A histidine lay near the middle of the site on this target, an RNase H type-1 domain-containing protein from the Stenosarchaea group, with hydrophobic and charged side chains around it. All structures and outcomes here were computed, and none was checked by experiment.

Target sequence: MTAPAVVKFDGGARPNPGPAAIGYIVEADDWTEEGSDHIGESTNNRAEYHALIQGLELASEKGCTDVEARGDSEVIVKQVRGEYGVNQSELRPLRNRVQELADEFENFEIRHVSRDENKEADELVGMVFSN

Starting binder, a 92-residue minibinder: SRRERAARELQRAIADLERRGYAFIAEQGRRPPAEGERGLQELLPYLKREFDAQLRFARRNGLSRKDRWQVYLAEDNANFAAYQAIAALRRR

Backbone model:
């Protein structure tokens, strides 16, 4: 049994709401890939979801079957786990897309991590805003 | 190639939906609040149907993850703009 691929993700808007960016990293035993992009006018929560979606889509494209996502937003992590309701109906389509992707993996987990533990994804977001 | 032509067709369709959607959002924002909000609420299911069709087109033509993401992102950005306009109307 191999270790799961790790998907680190972060997103944010500066200001919130406002111009937003995403960063994501997929780490497997023998490779790492990352991505970042502007996503236009948005919010912190929408950016977090888009970063997660892109990270999971990349993992799926690379053929990963066991995935552990890591993010520093407790709210997003708990919403994806089903522990929090998604009160804003506008976020439900994004959460539903995450669930669709998660269901494609043989095993999927998502964990909350500290900002320090998510520094690499945070730095990708910062680089997008600096350019 | 056929896939490259499909990708270009997708990009044009997204751009057209964005242009028309944002123009409609701006128009509703200039109306009396109740009328404007009603129009924006009706826009949301319309955008969903139109972007779902584009996603199906992208899938049928084997378009890339990035192309499919452009559809999702365009829809979400339009929805966000509509919700922002609704919020602005409610403040009036």

The binder's third helix crossed that histidine, target His50, and reached from target Glu61 to target Glu90. Each design was compared with the parent, the best design up to that point.

The p.Trp69Ser, p.Tyr83Lys variant looked like a far worse binder than the parent in the model. Binder Trp69 had packed against target Ile22, Asp37, Ile39 and Gln54, whereas serine only hydrogen-bonded to Glu57. Binder Lys83 grazed target Ser89 where tyrosine had rested on Glu90. Lost packing at either position could have been responsible.

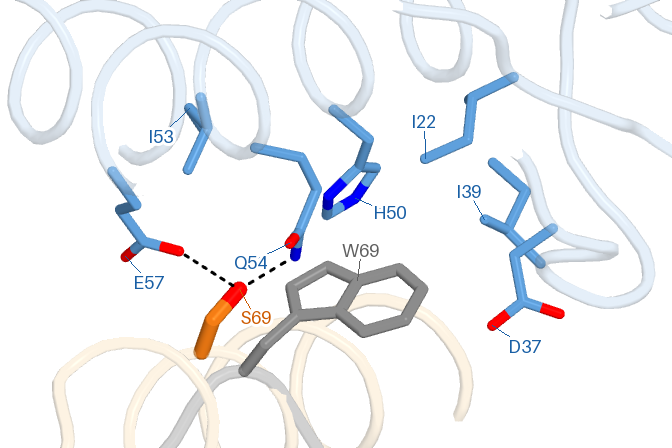
The p.Trp69Ser mutation near target Ile22, Ile39 and Glu57, with the old side chain gray, the new one orange and target residues blue. Dashes in these pictures mark polar contacts in a single prediction; some don't hold up in repeat predictions, and the text doesn't count them.

The mutations p.Arg65Glu and p.Asp76Tyr were made, and the predicted outcome was a steep decline. No reliable pose emerged. Binder Arg65 had paired with target Glu61, and binder Asp76 with target Arg46 and His50, so the design had given up complementary charges in both places.

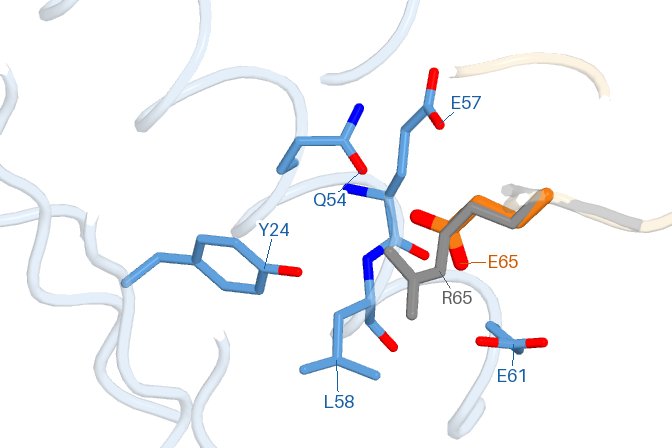
The p.Arg65Glu variant laid onto the parent's pose, near target Gln54, Glu57 and Glu61.

With p.Glu9Arg and p.Tyr72Gln, engagement with the target was predicted to be enhanced. Binder residue 9 had no steady contact in either form. Gln72 traded tyrosine's hold on target Arg97 for hydrogen bonds to Gln54 and Glu57. Salt bridges also appeared from binder Lys48 to target Glu100 and from binder Arg59 to target Glu57, which may have helped. This design became the parent.

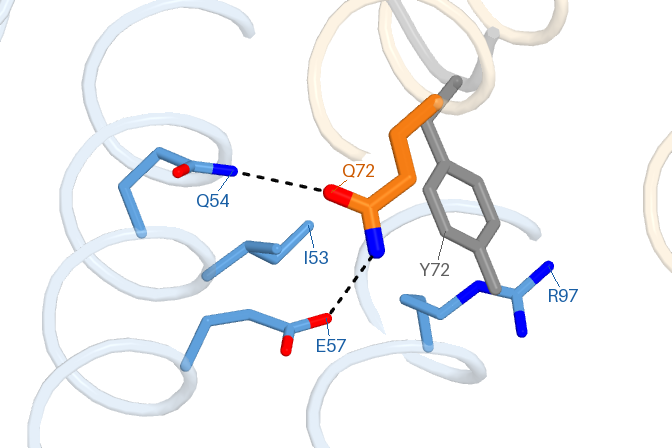
The p.Tyr72Gln mutation among target Gln54, Glu57 and Arg97.

Where p.Gln72Tyr and p.Ala81Ser were made, modelled affinity fell sharply. The restored tyrosine lay against target His50, Ile53, Leu94 and Arg97 and hydrogen-bonded to the Pro93 backbone, while binder residue 81 stayed out of contact. Binder Lys48 and Arg59 lost their salt bridges, perhaps outweighing the added packing.

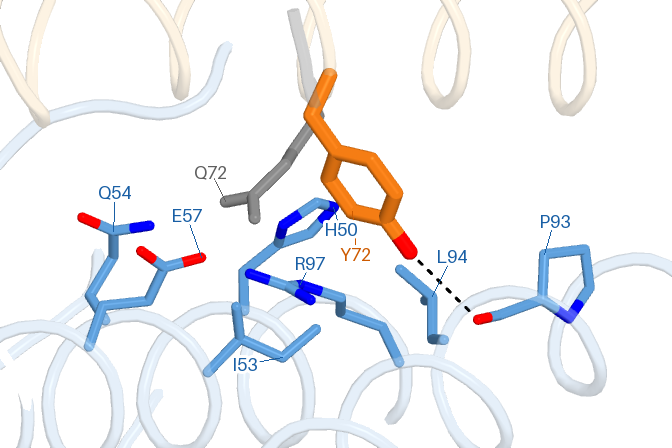
The p.Gln72Tyr mutation near target His50, Pro93, Leu94 and Arg97.

The p.Arg68Asn, p.Trp69Gln, p.Tyr83Leu variant was predicted to be a much poorer binder, and its placement was uncertain. It removed the charge that paired with target Glu57, the ring on Ile22 and Ile39, and the ring on Ser89 and Glu90. These effects could not be separated.

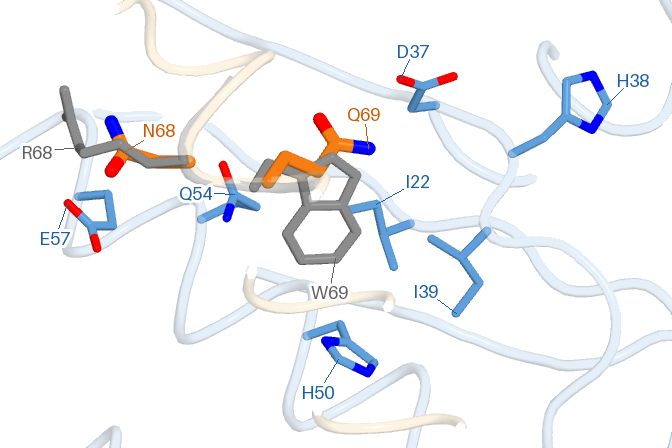
The p.Trp69Gln and p.Arg68Asn mutations laid onto the parent's pose, near target Ile22, Ile39 and Glu57.

The binder received p.Ala15Arg and p.Trp69Leu, and the computed outcome was an improvement. Binder residue 15 stayed off the interface. Leucine packed against target Asp37 and Gln54, where tryptophan had touched Ile22, Ile39 and Gln54. A smaller hydrophobic side chain apparently sufficed, although the contacts did not explain the gain. Both mutations were carried forward.

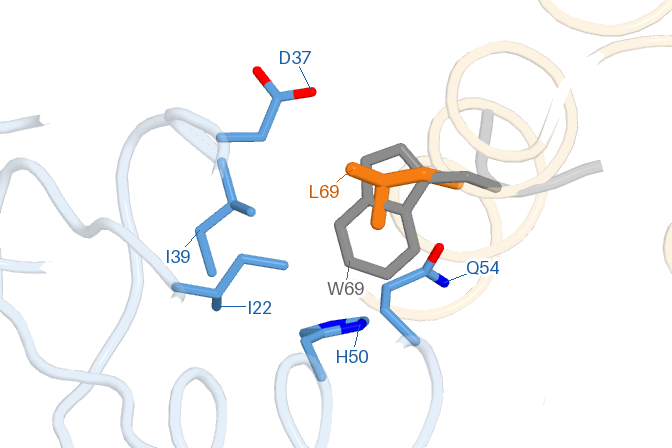
The p.Trp69Leu mutation near target Ile22, Asp37, Ile39 and Gln54.

When the binder took on p.Leu55Val and p.Glu75Tyr, predicted engagement was severely impaired. Binder Leu55 had only brushed target Arg97, and valine lost even that. Binder Glu75 had formed a salt bridge with the same arginine, whereas tyrosine merely skimmed Pro93. That lost bridge was a plausible cause, along with lost polar contacts from binder Arg59 and Gln72.

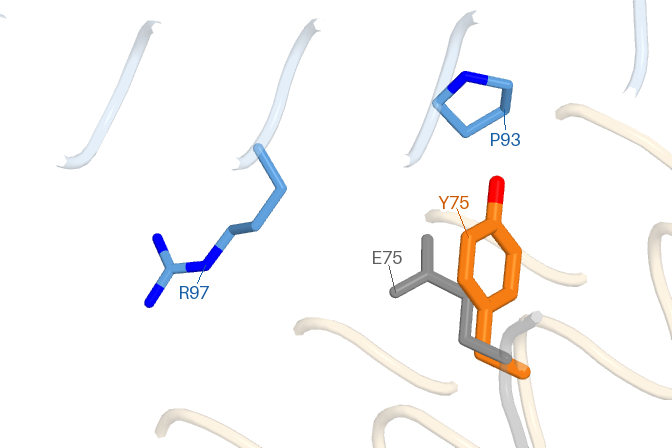
The p.Glu75Tyr mutation beside target Pro93 and Arg97.

Where p.Lys48Glu, p.Leu69Ile and p.Glu75Lys were made, expected affinity dropped steeply, and no pose could be trusted. The charge reversals would have set glutamate against target Glu100 and lysine against target Arg97, turning attraction into repulsion. The isoleucine's share was unknown.

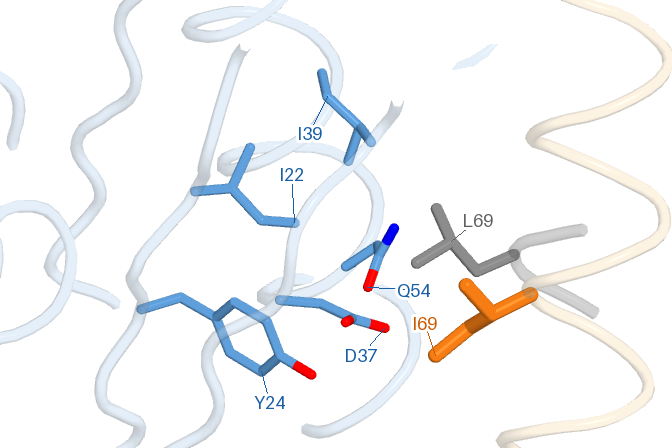
The p.Leu69Ile mutation near target Ile22, Asp37, Ile39 and Gln54.

The p.Leu69Met, p.Tyr83His variant looked neither better nor worse than the parent in the prediction. Methionine kept leucine's packing on target Asp37 and Gln54. Histidine kept tyrosine's packing on target Ser89 and Glu90 and hydrogen-bonded to Ser89. Both seemed adequate substitutes, but the parent was retained.

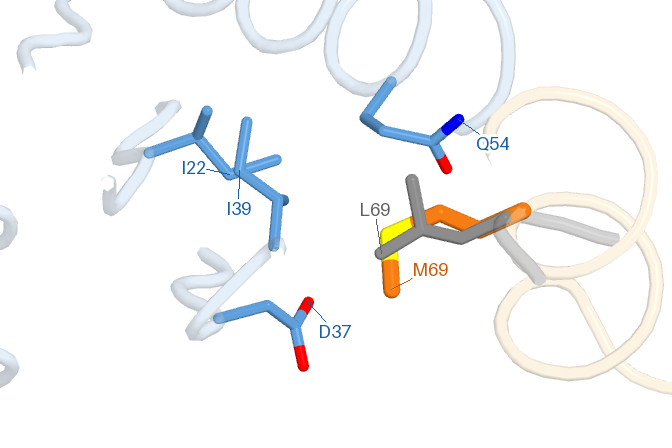
The p.Leu69Met mutation beside target Asp37 and Gln54.

The mutations p.Asp52Glu and p.Leu69Ile were introduced, and the modelled outcome was a large decline. Binder Asp52 had paired with target Arg97, but the longer glutamate sat near the like charge of Glu100. Isoleucine kept target Gln54 and lost Asp37, perhaps because branching near the backbone fitted less well than leucine or methionine.

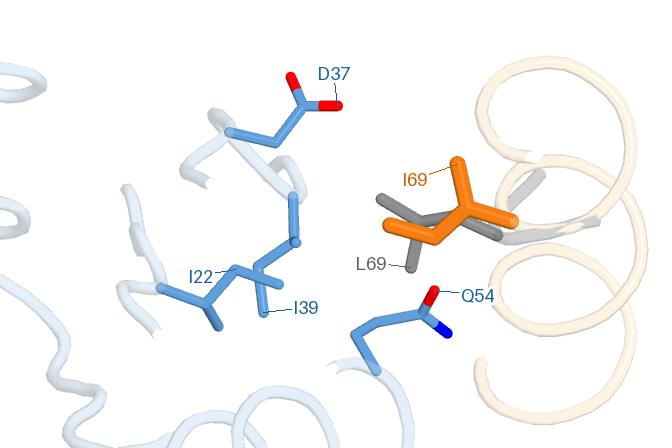
The p.Leu69Ile mutation with target Ile22, Asp37, Ile39 and Gln54.

With p.Ala78Met and p.Phe80Asn, engagement was expected to be preserved. Binder residue 78 made no steady contact either way. Asn80 still packed on target Arg46 but lost phenylalanine's contact with Glu90, suggesting that a ring was dispensable here. The parent stayed.

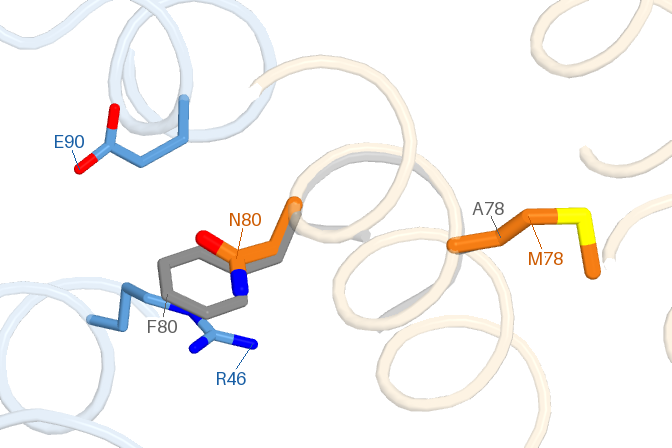
The p.Phe80Asn and p.Ala78Met mutations, with target Arg46 and Glu90.

Where p.Asp52Leu and p.Phe80Trp were made, predicted affinity declined. Leucine gave up the salt bridge to target Arg97, and tryptophan touched the same Arg46 and Glu90 as phenylalanine. The extra bulk reached nothing new, but neither mutation could be singled out.

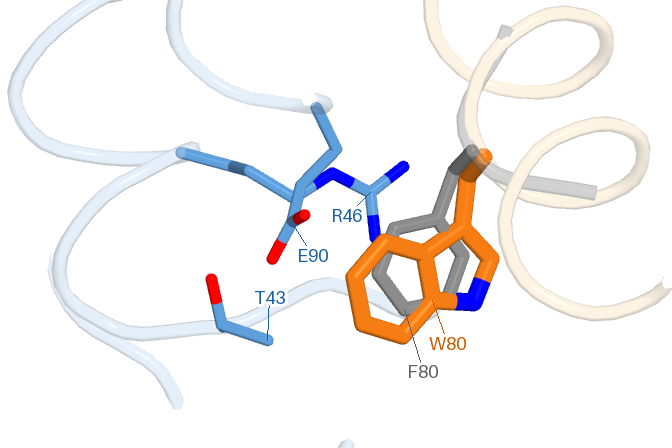
The p.Phe80Trp mutation near target Thr43, Arg46 and Glu90.

The p.Arg65Lys, p.Asp76Ser variant was modelled as a far weaker binder. Lysine paired with target Glu33, abandoning arginine's contacts with Leu58 and Glu61. Serine hydrogen-bonded to target Arg46 and His50 but lacked aspartate's salt bridge and its packing on His50 and Leu94. Similar polarity was apparently not enough in at least one of these places.

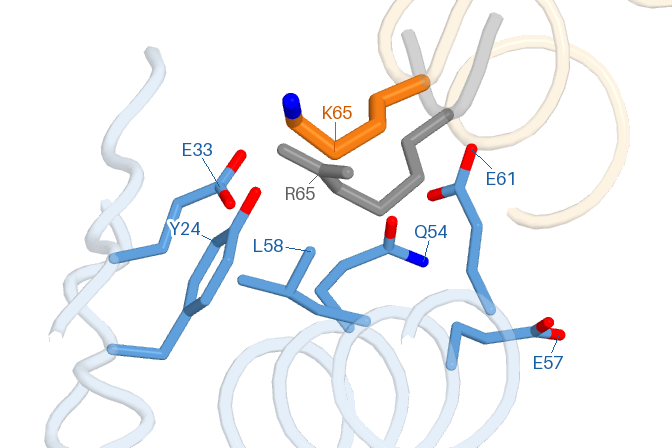
The p.Arg65Lys mutation near target Glu33, Leu58 and Glu61.

The binder was given p.Leu55Gln, p.Leu73Ala and p.Phe80Leu, and the predicted outcome was a severe decline. It settled in a different pose, with Gln55 out of contact, Ala73 grazing target Asn16, Pro17 and Thr43, and Leu80 on target Val75. Binder Leu73 had packed on target Ile39 and His50, so trimming it may have removed a central support.

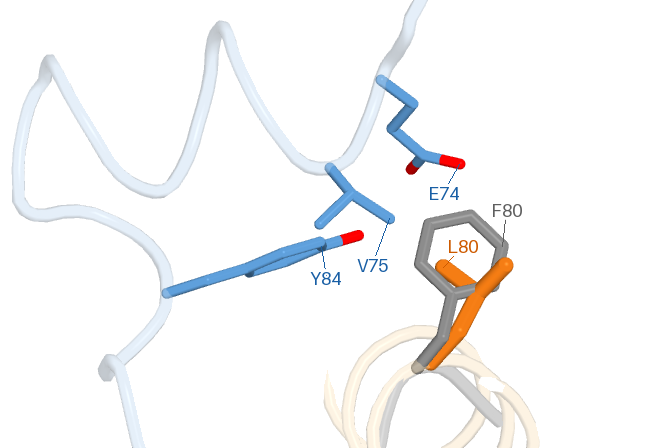
The p.Phe80Leu mutation near target Glu74, Val75 and Tyr84, with the old binder laid onto the new pose.

When the binder took on p.Glu18Ala, p.Arg68Lys and p.Gln72Tyr, computed engagement was enhanced. Binder residue 18 lay off the interface. Lys68 kept the salt bridge to target Glu57 and also packed against it. Tyr72 packed on target Ile53, Glu57 and Arg97 while hydrogen-bonding to Glu57. The same tyrosine mutation had fared badly alongside Trp69, Arg68 and Ser81, so its value probably depended on its surroundings. This design became the parent.

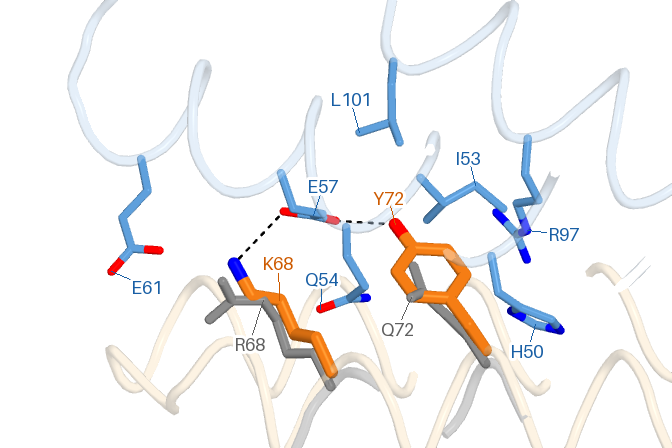
The p.Gln72Tyr and p.Arg68Lys mutations near target Ile53, Glu57 and Arg97.

Where p.Lys48Tyr and p.Asp76Tyr were made, modelled affinity fell a long way. Binder Tyr48 packed on target Arg97 and Glu100, with a hydrogen bond replacing the Glu100 salt bridge. Binder Tyr76 touched target Arg46, Glu90 and Leu94 but lost His50 and the charge pairing with Arg46. Binder Asn77 and Phe80 also lost that arginine, perhaps displaced by the ring.

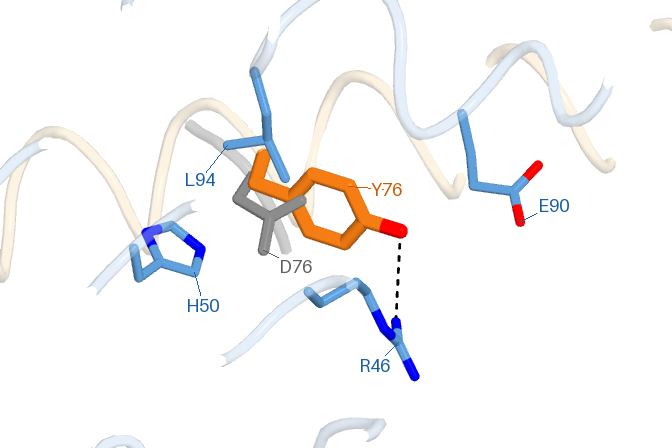
The p.Asp76Tyr mutation among target Arg46, His50, Glu90 and Leu94.

The p.Tyr72Phe, p.Glu75Thr, p.Asn79Lys variant looked much worse than the parent in the model, and its pose shifted. Lacking a hydroxyl, Phe72 left target Glu57 and lay against His50, Ile53, Leu94 and Arg97. Thr75 lost the salt bridge to target Arg97, and Lys79 only brushed Pro93, where asparagine had packed. The lost polar contacts may have helped to position the helix.

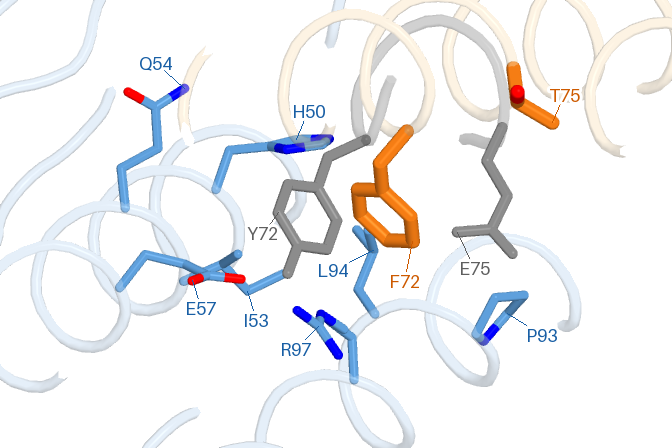
The p.Tyr72Phe and p.Glu75Thr mutations near target Ile53, Glu57, Leu94 and Arg97.

The mutations p.Asp52Tyr and p.Tyr83Trp were made, with essentially no change in predicted binding. Tryptophan kept target Ser89 and Glu90 but lost Pro93. Binder Tyr52 packed on target Arg97 in place of aspartate's salt bridge, and binder Lys48 lost its bridge to Glu100. New contacts around the arginine may have compensated. The parent was kept.

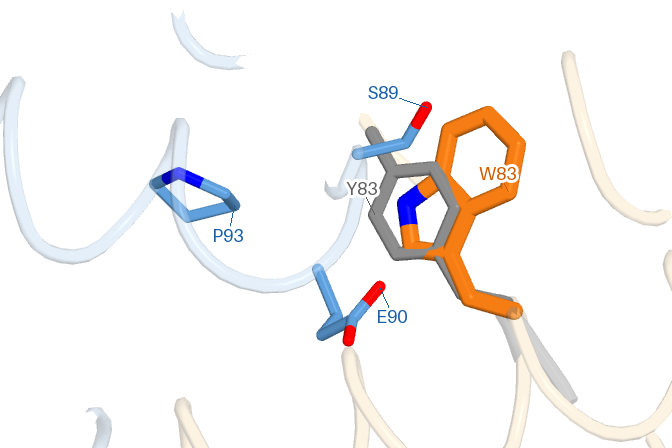
The p.Tyr83Trp mutation beside target Ser89, Glu90 and Pro93.

With p.Arg65Asp, p.Asn79His and p.Phe80Tyr, engagement was predicted to be greatly impaired. The pose shifted, and none of the new side chains held a steady contact. Binder Arg65 had bridged target Glu33 and Glu61, which would be expected to repel aspartate. The packing of binder residues 79 and 80 on target Pro93, Arg46 and Glu90 also disappeared.

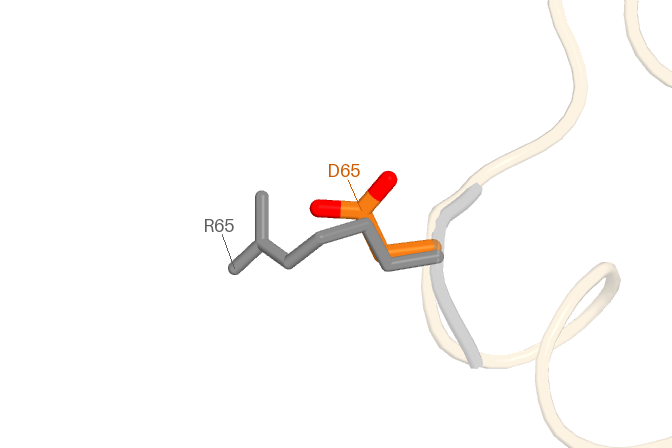
The p.Arg65Asp mutation, with the old binder laid onto the new pose and no target residue close enough to draw.

The best design overall carried p.Glu9Arg, p.Ala15Arg, p.Glu18Ala, p.Arg68Lys and p.Trp69Leu, with Tyr72 restored. It was predicted to bind far better than the start, through a confidently modelled interface.

Final binder: SRRERAARRLQRAIRDLARRGYAFIAEQGRRPPAEGERGLQELLPYLKREFDAQLRFARRNGLSRKDKLQVYLAEDNANFAAYQAIAALRRR

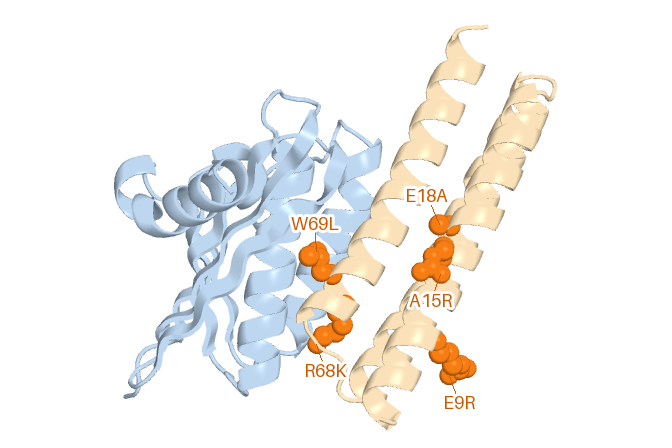
The final complex, with the target pale blue, the binder pale orange and side chains that differ from the start as orange spheres.

Mutations always came in groups, so preferences at single positions remained inferences. The predictions favored matched charges around a hydrophobic center. Target Glu33, Glu57 and Glu61 suited arginine at binder position 65 and lysine or arginine at 68. Target Arg46 and His50 suited Asp76, and target Arg97 suited Glu75. Between these, the predictions favored leucine or methionine at binder position 69, near target Ile22, Asp37 and Gln54, and Leu73 on target Ile39 and His50. Binder position 72 did best with a side chain that hydrogen-bonded to target Glu57, either glutamine or, in the right setting, tyrosine.

The edges were more permissive: binder position 83 accepted tyrosine, histidine or tryptophan, 80 accepted asparagine, and 52 accepted tyrosine. The predictions disfavored designs that reversed interface charges, replaced Arg65, Glu75 or Asp76, shortened Leu73, or put a polar residue or isoleucine at position 69.